The target is a PurE domain-containing protein.

Target sequence: MLMDQTLKELIEAGHGVAIIVAGSDSDKPHIEKIITALRRQYRVPYEVRILSAHKQALGDEIGDFIREYQEFAGYPLAFIAVAGGTDALSGMLAFNLPFPVISCAPDATPTAPNISCLTNPPGNSNACIIRPENAARFVAQMFAWCNHNIAERLLQEEAKKVSSLNAADRESRVGMLYLGEEEED

Starting minibinder sequence: SLEGLELMTARDVLALFSRVDALAQERARTEGRAVTDAEIDDFLDAVEDEMYATNPRLKRPGA

Every structure and binding outcome here comes from computational prediction, and none has been measured.

Does Glu6Asp/Phe17Asn/Leu44Phe give stronger predicted binding than the starting binder, the first baseline?

Result: No, predicted binding weakens, and the baseline stays. The candidate cannot be placed reliably on the target. In the baseline, binder Glu6 forms a salt bridge with target Lys28, and binder Phe17, in the first helix, lies against target Arg39, Arg43, Val44 and Pro45. Replacing that ring with a small polar amide plausibly costs nonpolar contact, though the three substitutions are not separated.

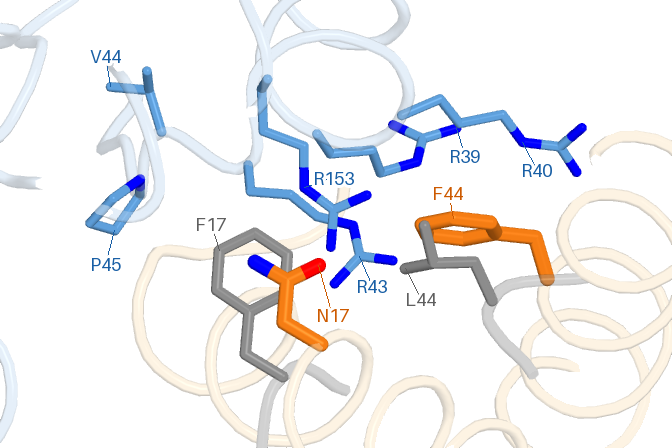
Phe17Asn and Leu44Phe near target Arg39, Arg40, Arg43 and Pro45, with old side chains gray, new ones orange and target residues blue. In every panel, a dashed line is a polar contact in that particular model; only those that persist from model to model count as bonds in the text.

Does Asp21Lys/Leu44Gly/Glu48Arg reduce the binder's predicted hold on the target?

Result: Yes, the predicted hold is greatly reduced, with no dependable binding arrangement, and the candidate is dropped. Binder Asp21 had paired with target Arg43, and binder Glu48 with target Arg39 and Arg40. Both now present positive charge to arginines, which probably turns attraction into repulsion. Glycine may also destabilise the binder's second helix.

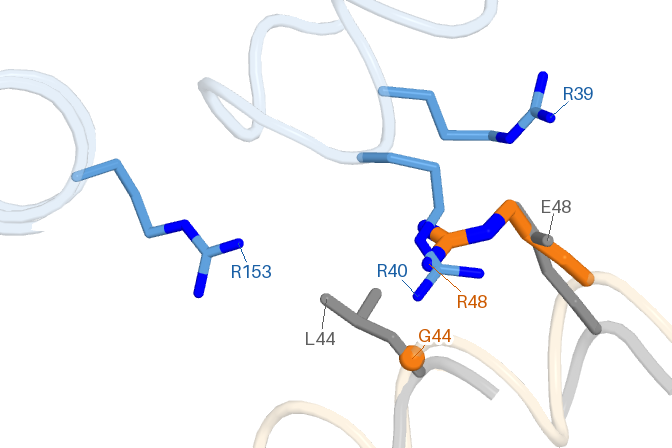
Glu48Arg and Leu44Gly overlaid on the baseline pose, near target Arg39, Arg40 and Arg153.

What is the predicted effect of Leu2Arg on binding?

Result: Favourable: predicted binding improves, and this becomes the baseline. Leu2, in the binder's opening loop, rested against target Val48. Arg2 instead lies along neighbouring Glu47 and forms a salt bridge with it, while binder Ala10 gains contact with target Leu7. A long, positive side chain appears to suit this acidic spot on the target's strand.

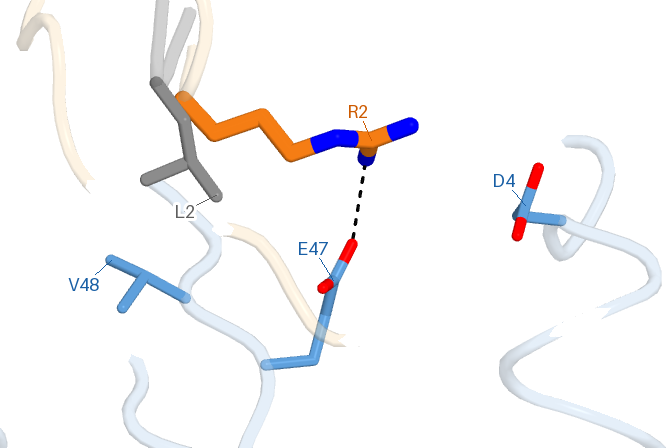
Leu2Arg beside target Asp4, Glu47 and Val48.

Is Met8Glu/Ala10Lys/Gly62Ala expected to bind more strongly than the baseline?

Result: No, predicted binding is far weaker, no convincing complex emerges, and the baseline stands. Binder Met8 had leaned on target Arg39, while Gly62 only grazed the target. Binder Ala10, at the start of the first helix, sat close enough for backbone hydrogen bonds with target Tyr46 and Glu47. Lysine may be too large for that close approach, although it is not tested alone.

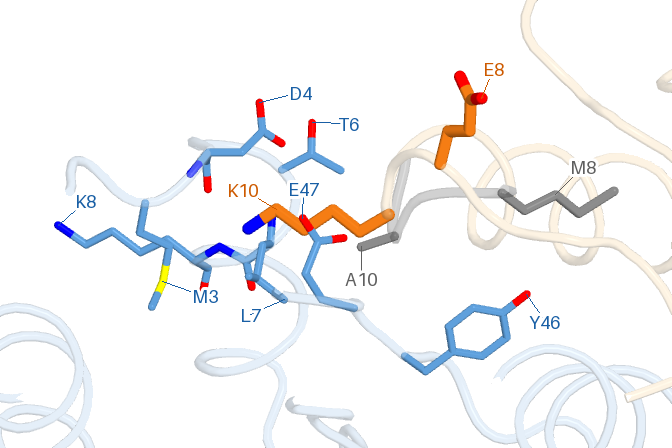
Ala10Lys and Met8Glu overlaid on the baseline pose, near target Leu7, Tyr46 and Glu47.

Does Leu7Tyr/Phe17Tyr/Lys59Phe loosen the modelled grip on the target?

Result: Yes, the modelled grip loosens, so none of these is kept. Binder residue 7 trades target Lys28 and Glu32 for Ile31 and Val48, keeping Ile35. Binder Tyr17 hydrogen-bonds to the backbone of target Val44 but leaves Arg39, and Phe59 finds no lasting partner. The binder shifts as a whole and loses its Arg2 salt bridge to target Glu47, so the new contacts may not repay the lost ones.

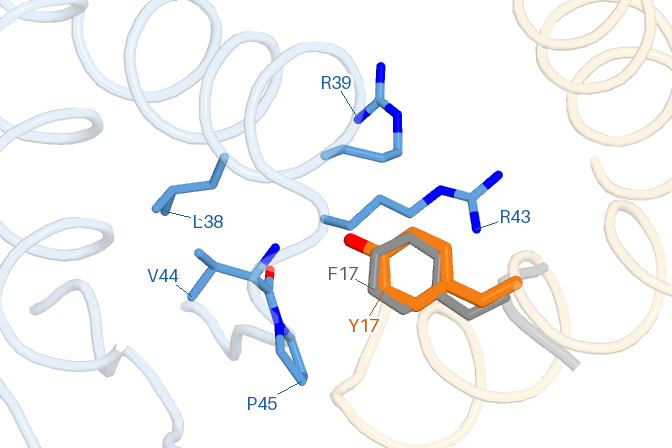
Phe17Tyr among target Arg39, Arg43, Val44 and Pro45.

How does Glu6Asp alone affect predicted binding?

Result: Neutral: predicted binding is about the same, and the baseline keeps Glu6. The shorter acid still forms the salt bridge with target Lys28. Nearby loop contacts rearrange, with binder Leu5 exchanging target Asp25 for Val48 and losing a backbone hydrogen bond, while binder Met8 gains one to target Tyr46. Either acid seems adequate here.

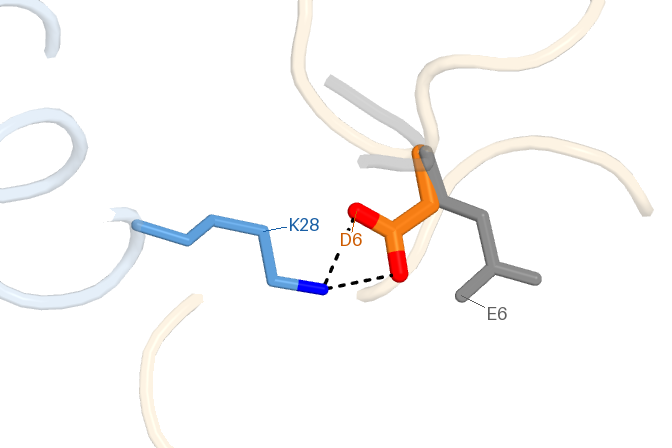
Glu6Asp beside target Lys28.

Does Met8Leu/Leu14Phe/Leu44Phe strengthen predicted binding?

Result: No, predicted binding weakens sharply, and the candidate, which has no reliable placement, is set aside. Binder Met8 had contacted target Arg39, whereas the two helical leucines only brushed the target, Leu14 near Thr6 and Leu10, and Leu44 near Arg40 and Arg153. Larger rings might crowd the interface or the binder's own core, but the contacts do not identify a cause.

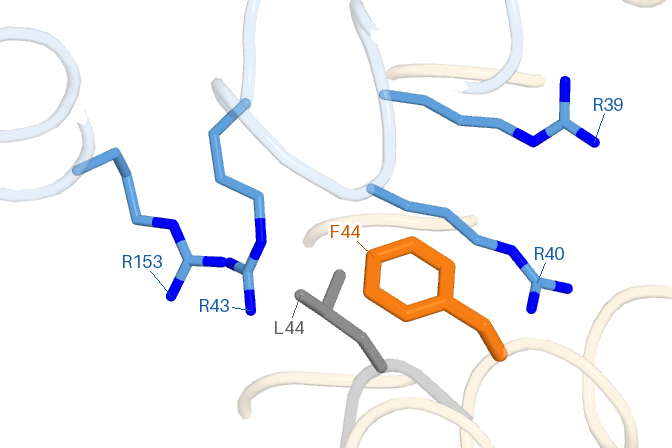
Leu44Phe near target Arg39, Arg40, Arg43 and Arg153.

Is Leu16Asp predicted to reduce how well the binder holds on?

Result: Yes, the predicted hold is much reduced, with no trustworthy pose, and Leu16 stays. This leucine in the binder's first helix lay against target Arg39. An acid beside an arginine sounds attractive, but arginine also has a hydrocarbon stem that can rest on nonpolar neighbours. Aspartate probably removes that support, and it is also a poorer helix former.

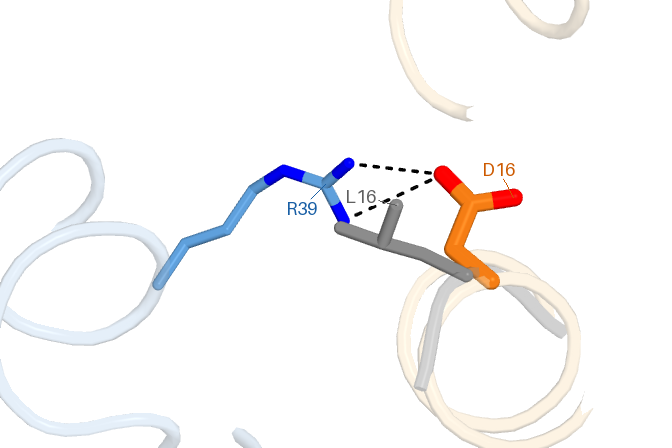
Leu16Asp beside target Arg39.

Characterise the predicted effect of Leu7Ile/Arg11Met/Leu16Glu.

Result: Unfavourable: predicted binding suffers badly, no arrangement is credible, and the baseline is retained. Binder Leu7 had fitted against target Lys28, Glu32 and Ile35, and binder Arg11 had paired with target Asp4. Any of the substitutions could contribute, but another acid in place of binder Leu16 fits the idea that target Arg39 needs a nonpolar neighbour there.

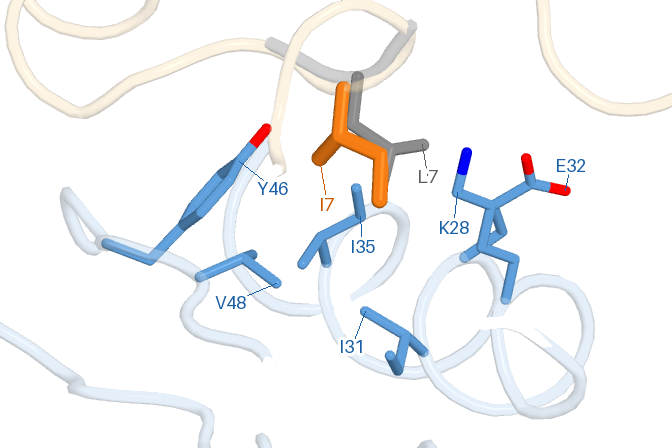
Leu7Ile among target Lys28, Ile31, Glu32, Ile35 and Val48.

Does Arg11Met/Phe17Trp/Gln25Arg bring stronger predicted binding than the baseline?

Result: Yes, much stronger binding is predicted, and all three enter the baseline. Binder Trp17 gives up the phenylalanine's contacts with target Val44 and Pro45, but keeps Arg43, reaches Arg153 and hydrogen-bonds to the backbone of Arg39. Its broad ring suits arginine neighbours, and its NH offers a donor that phenylalanine lacks. Binder Met11 exchanges the salt bridge to target Asp4 for contact with Thr6, and residue 25 has no steady partner before or after. Tryptophan is a plausible contributor, but is not isolated.

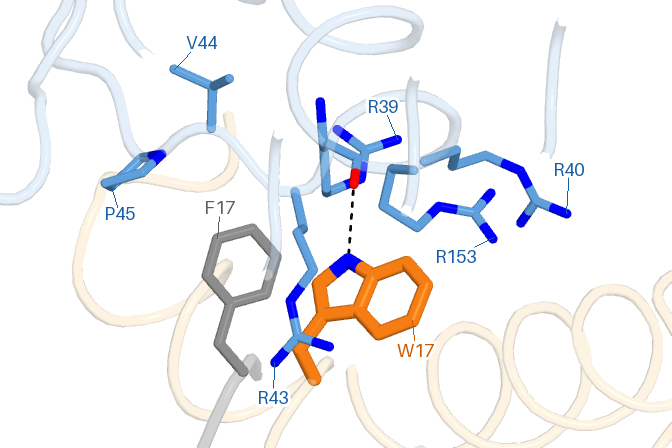
Phe17Trp among target Arg39, Arg43, Val44, Pro45 and Arg153.

Does Leu7Ile/Asp41Tyr/Asp45Thr weaken the computed hold on the target?

Result: Yes, the computed hold is far weaker, with no well-defined complex, and the baseline is unchanged. In the binder's second helix, Asp41 had paired with target Lys160 and Asp45 with target Arg40. Neutral replacements cannot form these salt bridges. Isoleucine, which branches closer to the backbone than leucine, may also fit poorly against target Ile35.

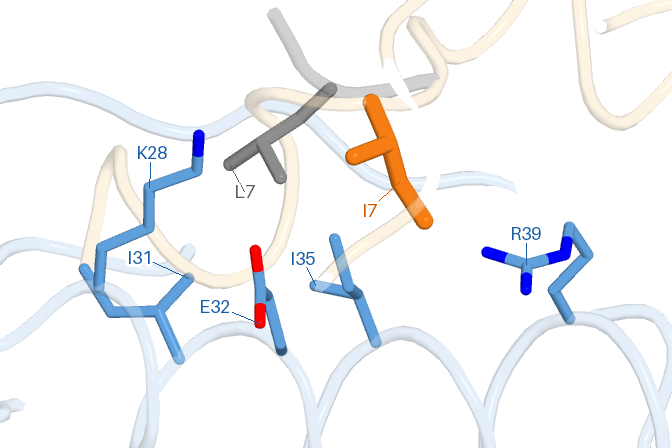
Leu7Ile overlaid on the baseline pose, near target Lys28, Ile31, Glu32 and Ile35.

What does Glu6Asp/Met11Arg/Asp12Glu do to predicted binding?

Result: Favourable: predicted binding improves, making this the baseline. Binder Asp6 forms a salt bridge with target Lys28, which Glu6 had by now only skimmed. Binder Arg11 touches target Thr6 as methionine did, and residue 12 remains without a steady contact. Binder Ala10 regains a backbone hydrogen bond to target Glu47, and binder Leu14 meets target Pro45, though binder Met8 loses its bond to target Tyr46. The gain may reflect better seating overall, since Glu6Asp alone was neutral earlier.

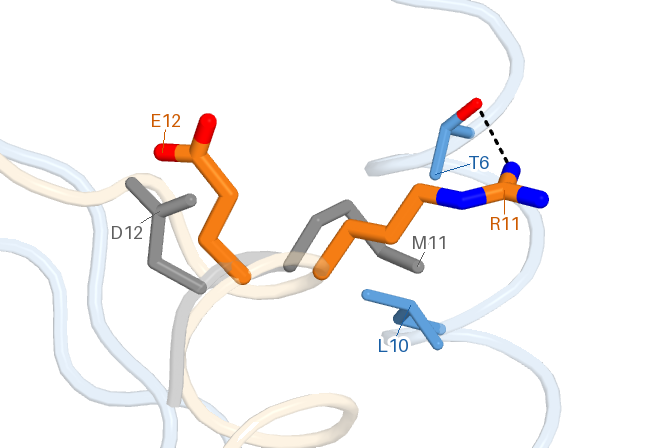
Met11Arg and Asp12Glu near target Thr6 and Leu10.

Is stronger binding expected from Leu7Arg/Arg11Met/Asp21Glu?

Result: No, expected binding falls steeply, the model settles on no reliable pose, and the candidate is discarded. Binder Leu7 had nestled against target Lys28, Ile35 and Val48. Arginine would bring charge into this largely nonpolar patch, next to a lysine, making it the likeliest cause. Met11 was tolerated before, and Glu21 retains the charge that paired with target Arg43, though its extra length could matter.

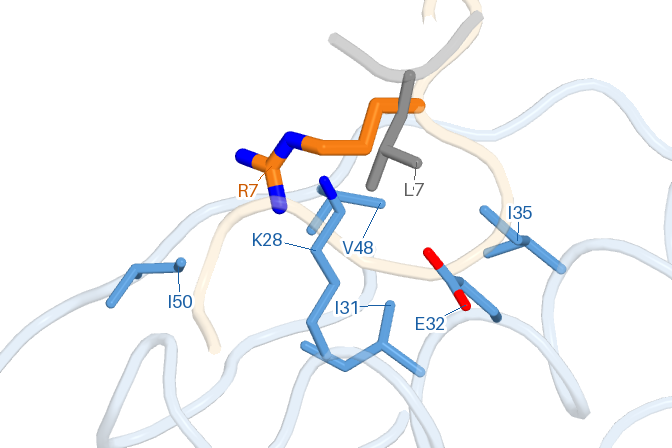
Leu7Arg overlaid on the baseline pose, near target Lys28, Ile31, Ile35 and Val48.

Does Asp6Glu/Leu7Phe/Thr9Asn reduce the predicted hold?

Result: No, the predicted hold becomes firmer, and all three are carried forward. Binder Phe7 keeps leucine's contacts with target Lys28, Ile35 and Val48 and adds Ile31 and Glu32, suggesting that a ring fills the patch more completely. Binder Glu6 maintains the salt bridge and also lies along target Lys28, despite approaching the like-charged Asp25. Binder Asn9, like threonine, only brushes target Tyr46 and Glu47. The individual contributions remain unresolved.

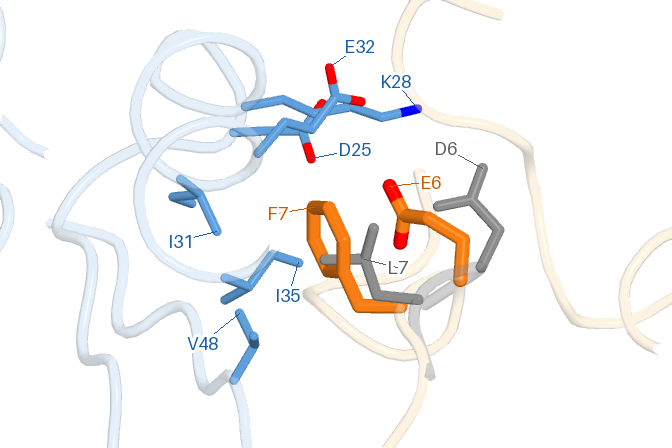
Leu7Phe and Asp6Glu near target Asp25, Lys28, Ile31, Ile35 and Val48.

Characterise the effect of Phe7Tyr on modelled binding.

Result: Neutral: modelled binding is essentially unaltered, and Phe7 stays. The binder's tyrosine still covers target Lys28, Ile31, Ile35 and Val48, but leaves Glu32, and binder Glu6 loses its salt bridge to target Lys28. The shared ring seems to do the work, with the hydroxyl adding no net benefit.

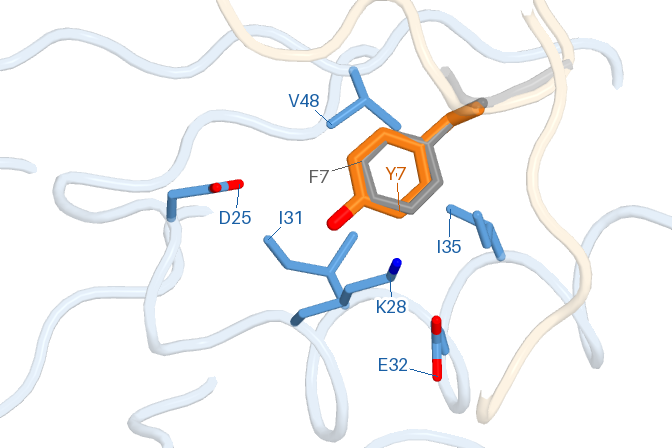
Phe7Tyr among target Lys28, Ile31, Glu32, Ile35 and Val48.

Does Arg11Glu yield stronger predicted binding than the baseline?

Result: No, predicted binding weakens, so Arg11 is retained. Binder Glu11 still touches target Thr6, but places negative charge near target Asp4. Binder Ala10 and Val13 lose side-chain contact with target Pro45, and Ala10 with Tyr46, although binder Trp17 picks up target Val44 and Pro45. Repulsion probably unsettles this end of the helix, a problem that neither arginine nor methionine poses.

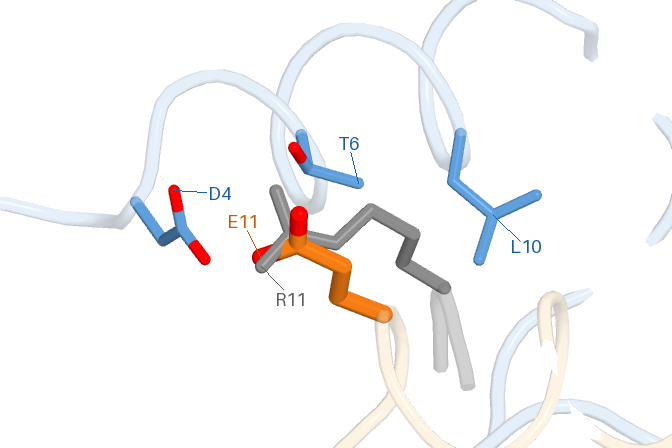
Arg11Glu near target Asp4, Thr6 and Leu10.

Is Asn9Thr/Trp17Phe/Arg25Gln predicted to loosen the binder's hold?

Result: Yes, the predicted hold is greatly reduced, and the baseline stands. Binder Phe17 returns to target Val44 and Pro45, but gives up Arg153 and the hydrogen bond to the Arg39 backbone. Binder Ala10 also loses contact with target Pro45 and Tyr46. Binder residue 9 remains marginal and residue 25 without a steady partner, which points to tryptophan's importance, though indirect effects of the other two cannot be excluded.

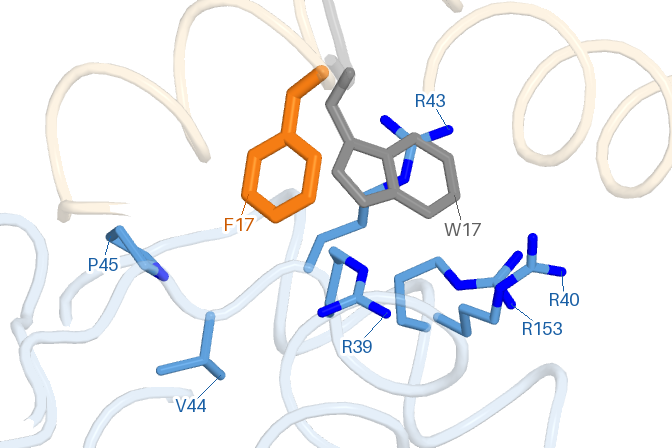
Trp17Phe among target Arg39, Arg43, Val44, Pro45 and Arg153.

The best design overall is the baseline established by Asp6Glu/Leu7Phe/Thr9Asn. It differs from the start by Leu2Arg/Leu7Phe/Thr9Asn/Asp12Glu/Phe17Trp/Gln25Arg and is predicted to bind far better, with a confidently modelled interface.

Final sequence: SREGLEFMNAREVLALWSRVDALARERARTEGRAVTDAEIDDFLDAVEDEMYATNPRLKRPGA

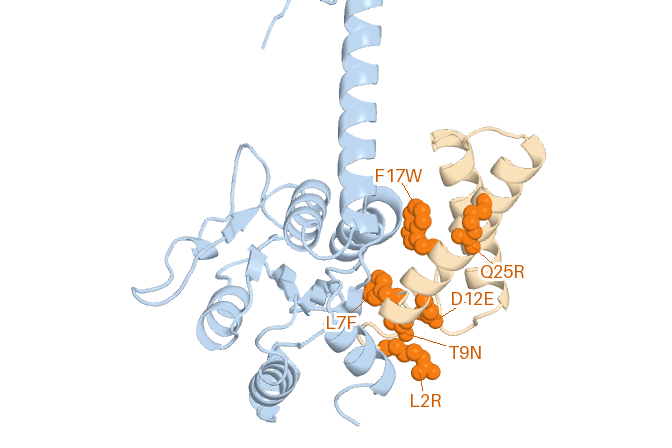
The final complex, with the target pale blue, the binder pale orange and side chains that differ from the start shown as orange spheres.

The predictions favour a binder with two aromatic anchors. Position 7 suits phenylalanine or tyrosine against target Ile31, Ile35 and Val48, and position 17 suits tryptophan, lying against target Arg43 and Arg153 and hydrogen-bonding to the Arg39 backbone. Between them, they favour keeping a small Ala10 for backbone bonds to target Tyr46 and Glu47, nonpolar Val13 and Leu14 over target Pro45, and Leu16 against target Arg39.

Around this core, the predictions favour acids facing the target's basic residues: binder position 6 for Lys28, 21 for Arg43, 45 for Arg40, and 48 for Arg39 and Arg40. Arginine at binder position 2 helps when introduced, although its salt bridge is not among the final contacts. The clearest things to avoid are aspartate at binder position 16 and glutamate at 11. On evidence from combined substitutions only, the predictions also disfavour isoleucine or arginine at 7, lysine at 10, phenylalanine at 44, and removing or reversing the acids along the binder's helices.